# Substitutions in a minibinder designed against an oxidoreductase

The target is an oxidoreductase, and the sequence shown may be a single domain of it.

Target sequence: MNQKVVVVTGCTEGGIGYHLAKEFAQNNCRVFATARRVEAIGDVEALGMEKVHLDVANKESIQTAIEQIVEKAGRIDILVNNAAIHSVGAIADVDLGQVRRAIETNVIGVLAMSQAVIPLMAAQGGGKIVNIGSIVGYLPLPWAGIYSMTKAALSSFSDTMRIEVKPFNIDVIVVTPDVIPSHPRPLLSSISQEQSNPTSTSPARRRRPSH

Starting binder sequence: MSKELTVDVKIPPFTVVKNGVDVDVEVDFTAKVEGNDPDELYNNYMEKFKENVDDLAKELSKDTGISEEGLKVVLTMRATEAILAELMYLESNE

Here is the predicted structure of the unmutated complex.
């Protein structure tokens, strides 16, 4: 049986990437959970996931990780760009070196990962790129201005990339986990619904507590 | 009566750039909370987090040199993401 092959960046245990990776694995996907420090991912092999070292700010690391995954699985169906770092400071004072490092991971790293997988997905006949955004990319938050700036950049280039790669049957979506704080939607269902009309979603795994 | 739910949520480590260098920050905060629905779980978790954020930020500021006010913002973002990720996972497995 052909499994969908999923790559998730930034899979530190307990984070959004980690939980998404677990959910994909529980839905019969072959999941490559990636992080700069593979030990930070936790013991996920019992769930059928495979751990891969990946620093999205490092071109050679990207190449090595993609080659390793393709050697093992032959394809990449879904890329989840979740890896990110914080830059803390007031806009008037923040060290520009910090700004450059945040841009390198949160913006350029996502672009580089996308560039690495798009030719492969096009040759396969399609794929999906999921970029984990944040509401702070649209709302001001003191001390987090650089992080917010990088998330706004992510949303902007994702919209353009979506148009550009549509002819290759590649979907690009931005997921903002903090949009529905009272009744969070399952992230996997959100990814599925973006590809199609909401009424044609996969079987419901959604539960909403009454109240 | 609805079924009582329990979650035990740790704020995961995160990376902060300081003086041009990436610093991996370990956060010593986990809270186990109970509630009848996800909204109650979220509120109870964030309440416990808010009781601790000042001390967490103070300790991390000593370790990293980053301002306490800036760390409170990042820690709040991380706590919010951690509990929401756990609640989204819980709903998906229903």

All structures and outcomes below are computed predictions, assessed at the binding interface rather than measured.

## Trial 1: D22F/G70S

Binder D22 forms salt bridges with target R36 and R101, while G70 grazes target V88 and W143. For the binder carrying D22F/G70S, the predicted association is disfavored relative to the parent sequence, initially the starting design. No reliable pose emerges. Removing a carboxylate from between two arginines is a plausible cost, although G70S may contribute.

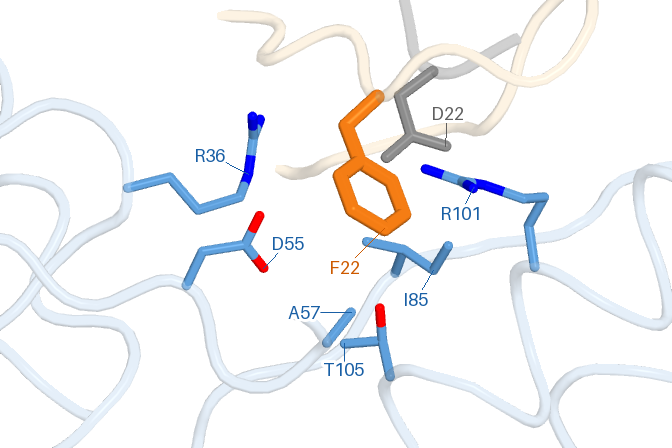
D22F near target R36 and R101, with the old side chain gray, the new one orange and target residues blue. Dashes in these pictures mark polar contacts in a single prediction; the text follows the consensus of the predictions, so the two can differ.

## Trial 2: D37Y/A85N

Binder D37 has no steady target contact, and A85 rests against target I16 and H19. Given D37Y/A85N, the variant is expected to fall short of the parent sequence in binding. Its placement is uncertain, but a larger, polar amide may fit poorly in the space alanine occupies.

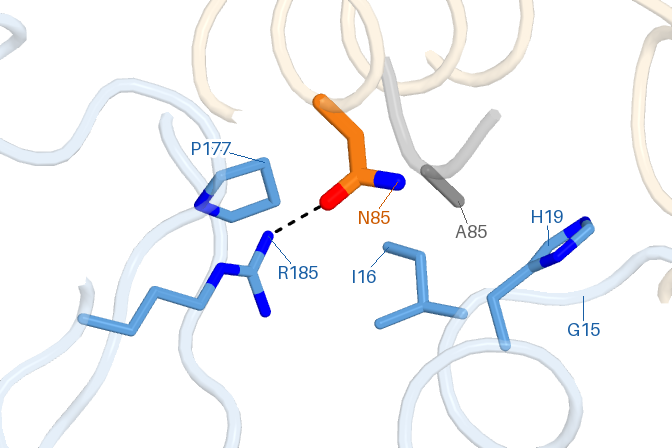
A85N with target G15, I16 and H19.

## Trial 3: N44K/E86S/E91A

Binder N44 lacks steady target contact, E86 hydrogen-bonds to target H19, and E91 lies against target R207, bonding to its backbone. The N44K/E86S/E91A variant shows better predicted binding and becomes the parent sequence.

K44 remains uninvolved, S86 only brushes H19, and A91 settles on target R185 and P186. Binder P38, M88 and Y89 gain contacts with target P184, R185 and E23, respectively, while V74 loses target V88 and E81 loses target I16. Shorter side chains may let the second helix seat against the target's 184–186 loop, though no substitution is isolated.

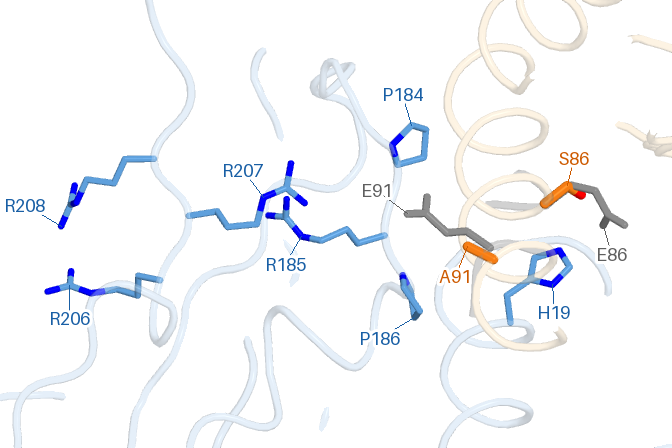
E91A and E86S with target H19, R185, P186 and R207.

## Trial 4: A91F/S92K

Binder A91 contacts target R185 and P186, and S92 contacts target E23 and P186. With A91F/S92K, the modelled association is disfavored relative to the parent sequence. The complex cannot be placed with confidence. Both replacements are much larger and may crowd the helix end against P186.

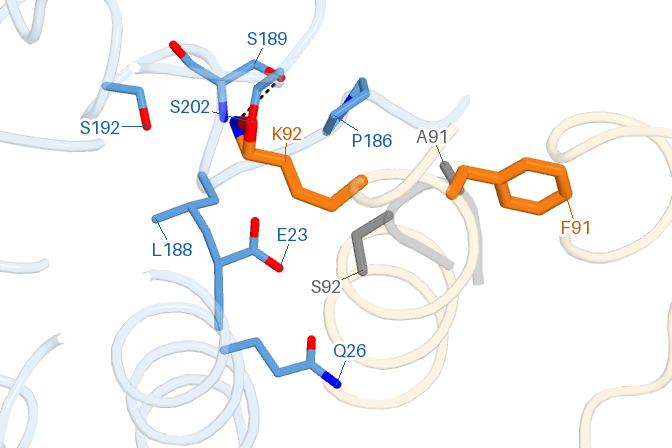
S92K and A91F with target E23, Q26 and P186.

## Trial 5: G65D/S92E

Binder G65 lies in a loop without steady target contact, whereas S92 touches target E23 and P186. Given G65D/S92E, the variant is expected to fall far short of the parent sequence in binding. No dependable pose is obtained. Glutamate could repel E23, and losing glycine could strain the binder's loop.

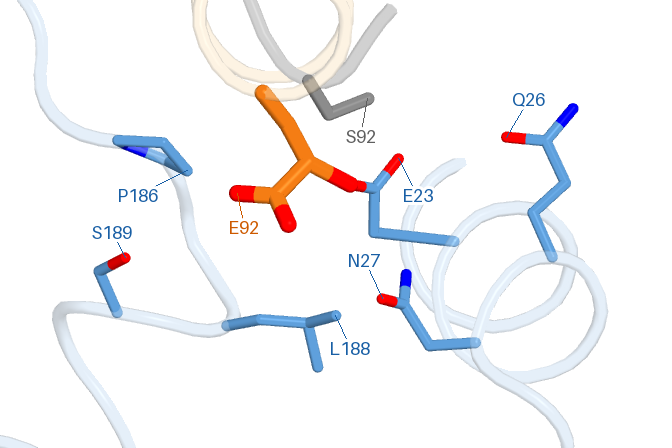
S92E with target E23, Q26 and P186.

## Trial 6: V17I/Y42W

Binder V17 contacts target I85, Q98 and R101, and its backbone hydrogen-bonds to target H86 and Q98. Binder Y42 leans on target I180. The V17I/Y42W variant shows poorer predicted binding. Its binding mode is unresolved, so added bulk at either position is only a tentative explanation.

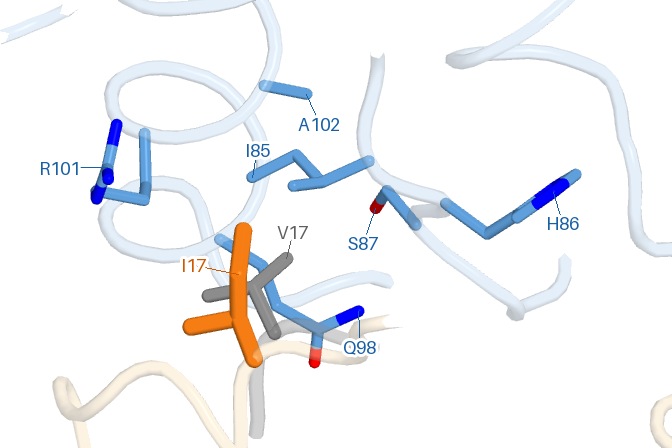
V17I with target I85, H86, Q98 and R101.

## Trial 7: G70Q/M77Q/S86Y

Binder G70 skims target V88 and W143, M77 lies against target V136, L141 and Y147, and S86 scarcely reaches target H19. For the binder carrying G70Q/M77Q/S86Y, the predicted association is strongly disfavored relative to the parent sequence. The model settles on no trustworthy arrangement. Q77 would bring a polar group to a hydrophobic patch, while Q70 and Y86 enlarge small residues close to the target.

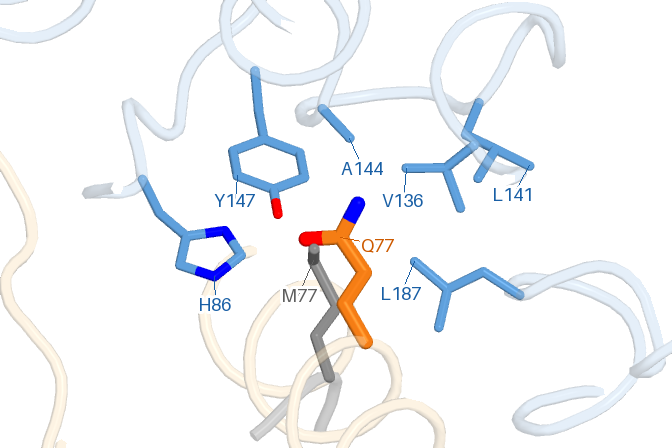
M77Q with target V136, L141 and Y147.

## Trial 8: M77L/M88D

Binder M77 covers target V136, L141 and Y147, and M88 contacts target R185 and L187. Given M77L/M88D, binding is expected to fall short of that of the parent sequence.

L77 retains only V136. D88 touches target P186 and L187 and hydrogen-bonds to the L187 backbone, while binder S67, L84 and Y89 lose target W143, I180 and E23, respectively. The new bond probably does not repay the reduced packing and the cost of holding a charge beside leucine.

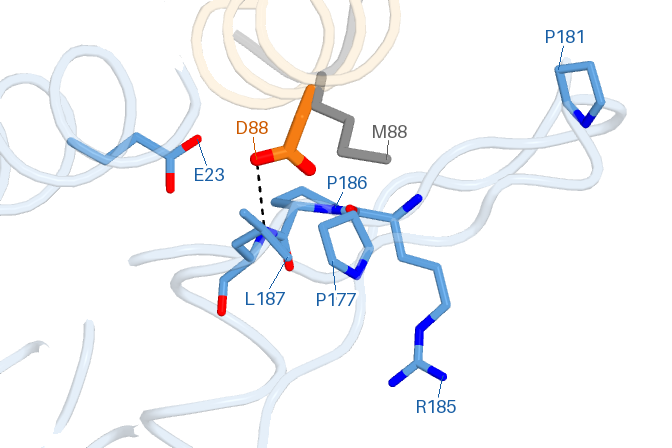
M88D with target R185, P186 and L187.

## Trial 9: M77I/R78E

Binder M77 meets target V136, L141 and Y147, and neighboring R78 rests on target H86. The M77I/R78E variant shows better predicted binding and replaces the parent sequence.

I77 keeps V136 and L141, and E78 hydrogen-bonds to H86. Binder D39 gains a backbone bond and packing with target S182, and D24 packs against target R37, although P13, Y42 and S67 lose target T12, I180 and W143. Isoleucine preserves the hydrophobic match and glutamate offers histidine an acceptor; either or both may account for the gain.

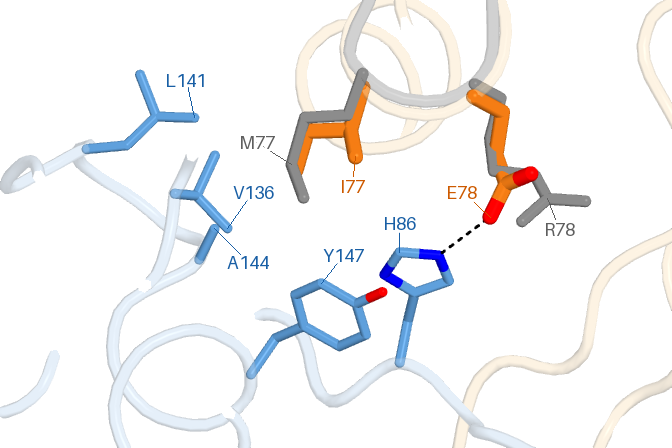
M77I and R78E with target H86, V136 and L141.

## Trial 10: P12N/A91G/S92T

Binder P12 sits on target G14 and G15, A91 on target P186, and S92 on target E23 and P186. With P12N/A91G/S92T, the computed association is strongly disfavored relative to the parent sequence. No pose is well supported. Losing proline may loosen the binder's loop, and glycine and threonine may both destabilize the helix end.

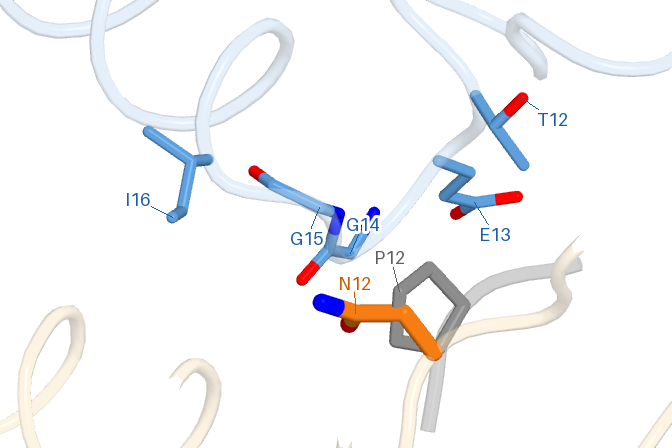
P12N with target E13, G14 and G15.

## Trial 11: E69K/M88F

Binder E69 contacts target W143, and M88 contacts target P177, R185 and L187. Given E69K/M88F, the variant is expected to bind less well than the parent sequence.

K69 still touches W143, F88 adds target P184 to methionine's partners, and binder Y42 loses target P181. These contacts do not clearly explain the decline; a rigid ring or the charge reversal could be responsible.

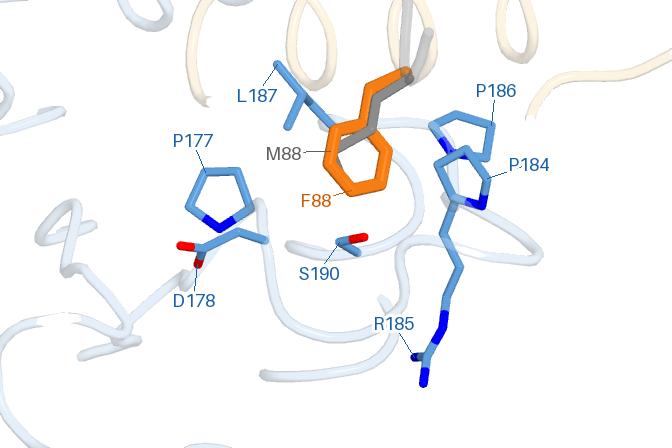
M88F with target P177, P184, R185 and L187.

## Trial 12: D24E/I77E

Binder D24 forms salt bridges with target R36 and R37, and I77 lies against target V136 and L141. The D24E/I77E variant shows poorer predicted binding.

E24 still touches R37 but bridges only to R36. E77 hydrogen-bonds to target S134 and contacts V136 and Y147, leaving L141. Among other shifts, binder E81 loses its own bond to S134 and P12 loses target G15. A carboxylate on the hydrophobic patch and the missing salt bridge are both likely costs.

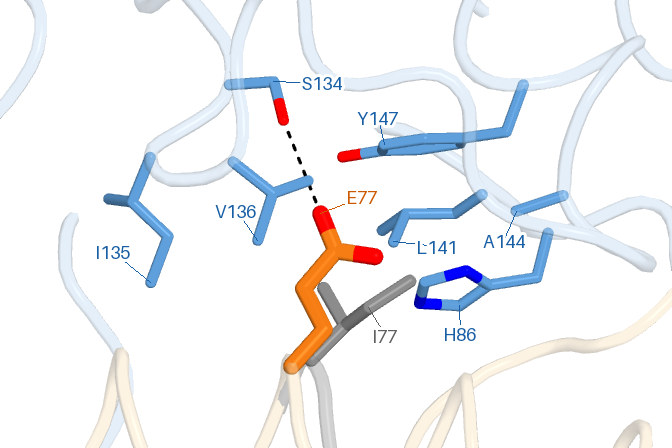
I77E with target S134, V136, L141 and Y147.

## Trial 13: P13A/G70A

Binder P13 makes marginal contact with target T12, E13, R37 and A40, as G70 does with target V88 and W143. For the binder carrying P13A/G70A, the predicted association is favored over the parent sequence, and both substitutions are carried forward.

A13 stays peripheral, A70 packs against V88, and binder K10 gains target E13. At position 70, a methyl group may fill a small nonpolar gap and stabilize the helix, which would fit the poorer results of variants containing polar serine or glutamine there. P13A may also contribute.

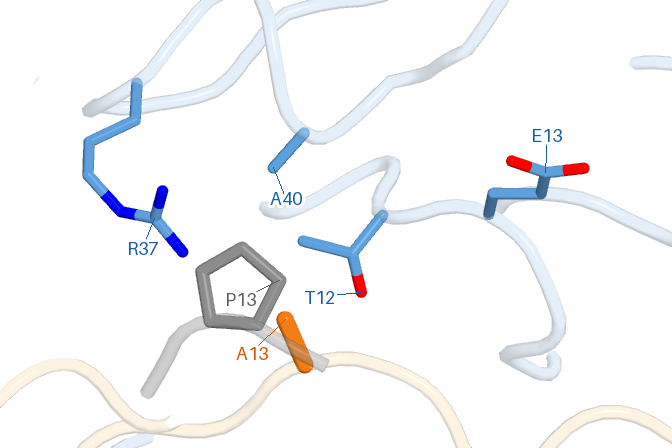
P13A with target T12, E13, R37 and A40.

## Trial 14: P12H/S86N

Binder P12 rests on target G14 and G15, and S86 now hydrogen-bonds to target H19. Given P12H/S86N, the variant is expected to fall well short of the parent sequence in binding.

H12 moves to target T12 and E13, while N86 keeps the H19 bond. Binder K10, I77 and Y89 lose target E13, L141 and H19, although E81 gains a bond to target Y147 and A91 reaches target P184. Loss of proline's fit against the glycines is the likelier cause, but it is not isolated.

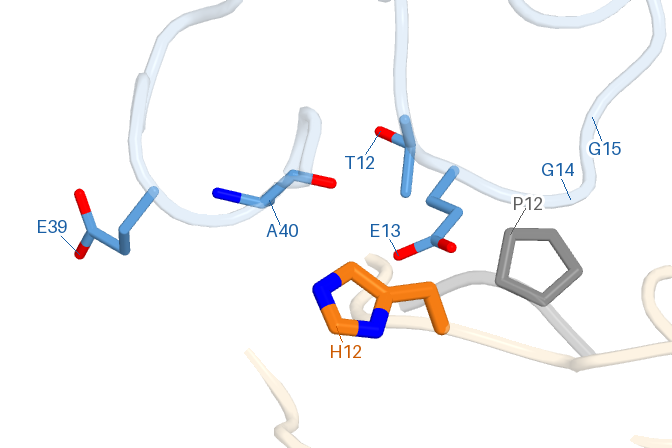
P12H with target T12, E13, G14 and G15.

## Trial 15: P12S/V17I

Binder P12 contacts target G14 and G15. V17 touches target I85, Q98 and R101, with backbone bonds to H86 and Q98. The P12S/V17I variant shows much poorer predicted binding.

S12 hydrogen-bonds to the backbone of target E13 and G15. I17 adds target A102 and keeps the H86 bond but loses the bond to Q98. Binder D22 and E81 gain polar contacts with target R36 and Y147, while S86 loses its H19 bond and Y89 its packing on target Q26. All three variants lacking P12 fare far worse, suggesting that polar contacts cannot replace its rigid ring. V17I, also present in trial 6, may add to the penalty.

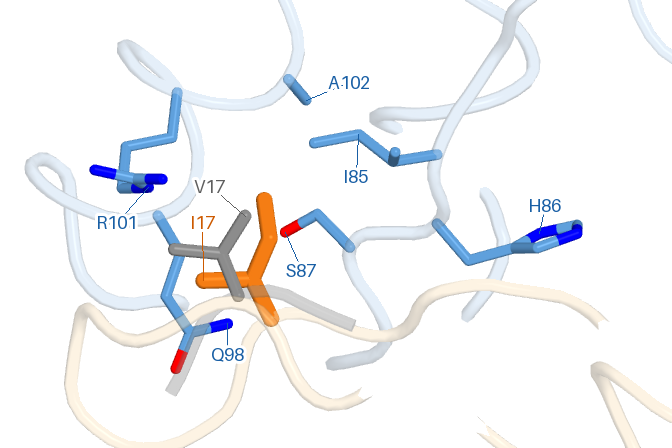
V17I with target I85, Q98, R101 and A102.

## Trial 16: P38Y/T76I

Binder P38 just reaches target P181, and T76 has no steady target contact. With P38Y/T76I, the modelled association is favored over the parent sequence, and this variant becomes the new parent.

Y38 lies against target S182 and P184, and I76 against target L141. Binder A91 gains P184, while V73 loses target W143. Both substitutions appear to extend packing from previously underused positions, though their contributions cannot be separated.

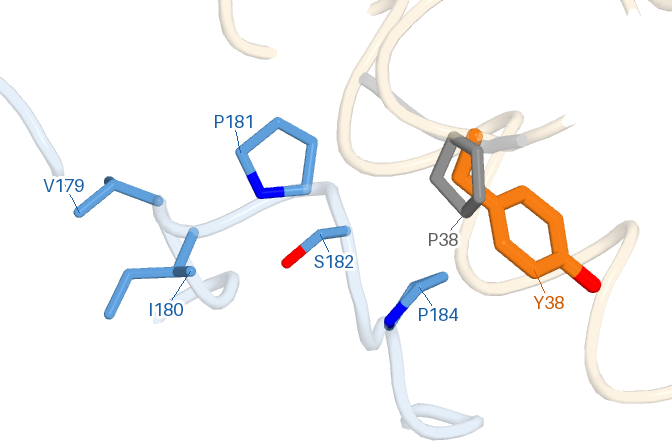
P38Y with target P181, S182 and P184.

## Trial 17: Y42V/S92R

Binder Y42 contacts target P181, and S92 contacts target E23 and P186. Given Y42V/S92R, the variant is expected to fall short of the parent sequence in binding.

V42 has no steady contact. R92 forms a salt bridge with E23 and a hydrogen bond to target N27 but leaves P186. Binder I77 gains target Y147, whereas T80 and E81 lose target I135 and L87 loses target P184. The lost packing probably outweighs the new polar bonds, which may be largely exposed to solvent.

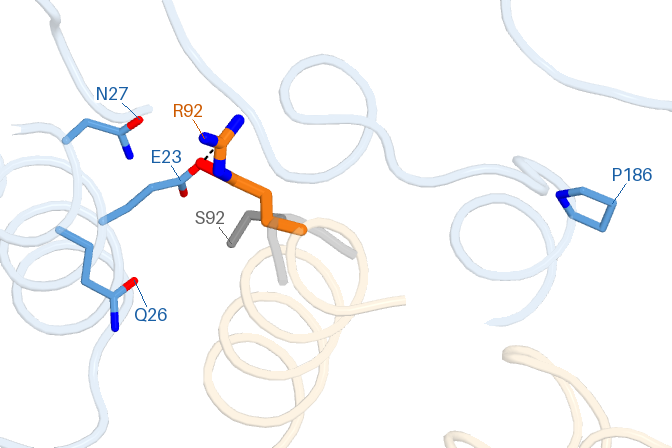
S92R with target E23, N27 and P186.

## Final design and target preferences

The best design, from trial 16, carries P13A/P38Y/N44K/G70A/T76I/M77I/R78E/E86S/E91A. It is predicted to bind far better than the starting design, with a confidently modelled interface.

Final binder sequence: MSKELTVDVKIPAFTVVKNGVDVDVEVDFTAKVEGNDYDELYNKYMEKFKENVDDLAKELSKDTGISEEALKVVLIIEATEAILASLMYLASNE

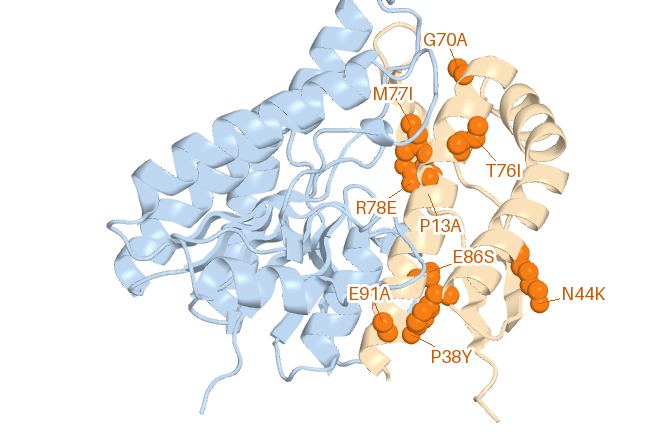
The final complex, with the target pale blue, the binder pale orange and side chains differing from the start as orange spheres.

Because substitutions are always tested together, preferences at individual positions are inferences. On the binder's strands and loops, the predictions favor proline at 12 against target G14 and G15, and valine at 17, with the backbones of T15 and V17 paired to target H86. They also favor aspartates at 22 and 24 facing target R101, R36 and R37.

Along the binder's second helix, the predictions favor alanine at 70 against target V88, isoleucines at 76 and 77 on the target patch around L141 and V136, and glutamate at 78 bonded to target H86. Small residues suit positions 85 and 86 near target H19, and 91 and 92 near target P184 and P186. Methionine suits 88, against target P177, R185 and L187, while Y89 covers target H19, K22, E23 and Q26. On the first helix, tyrosines at 38 and 42 engage the target's 181–184 loop.

The predictions argue against replacing binder P12, placing polar or charged groups at 77, putting aspartate or phenylalanine at 88, and enlarging the small residues facing the target. Added hydrogen bonds or salt bridges do not appear to compensate when close packing is lost.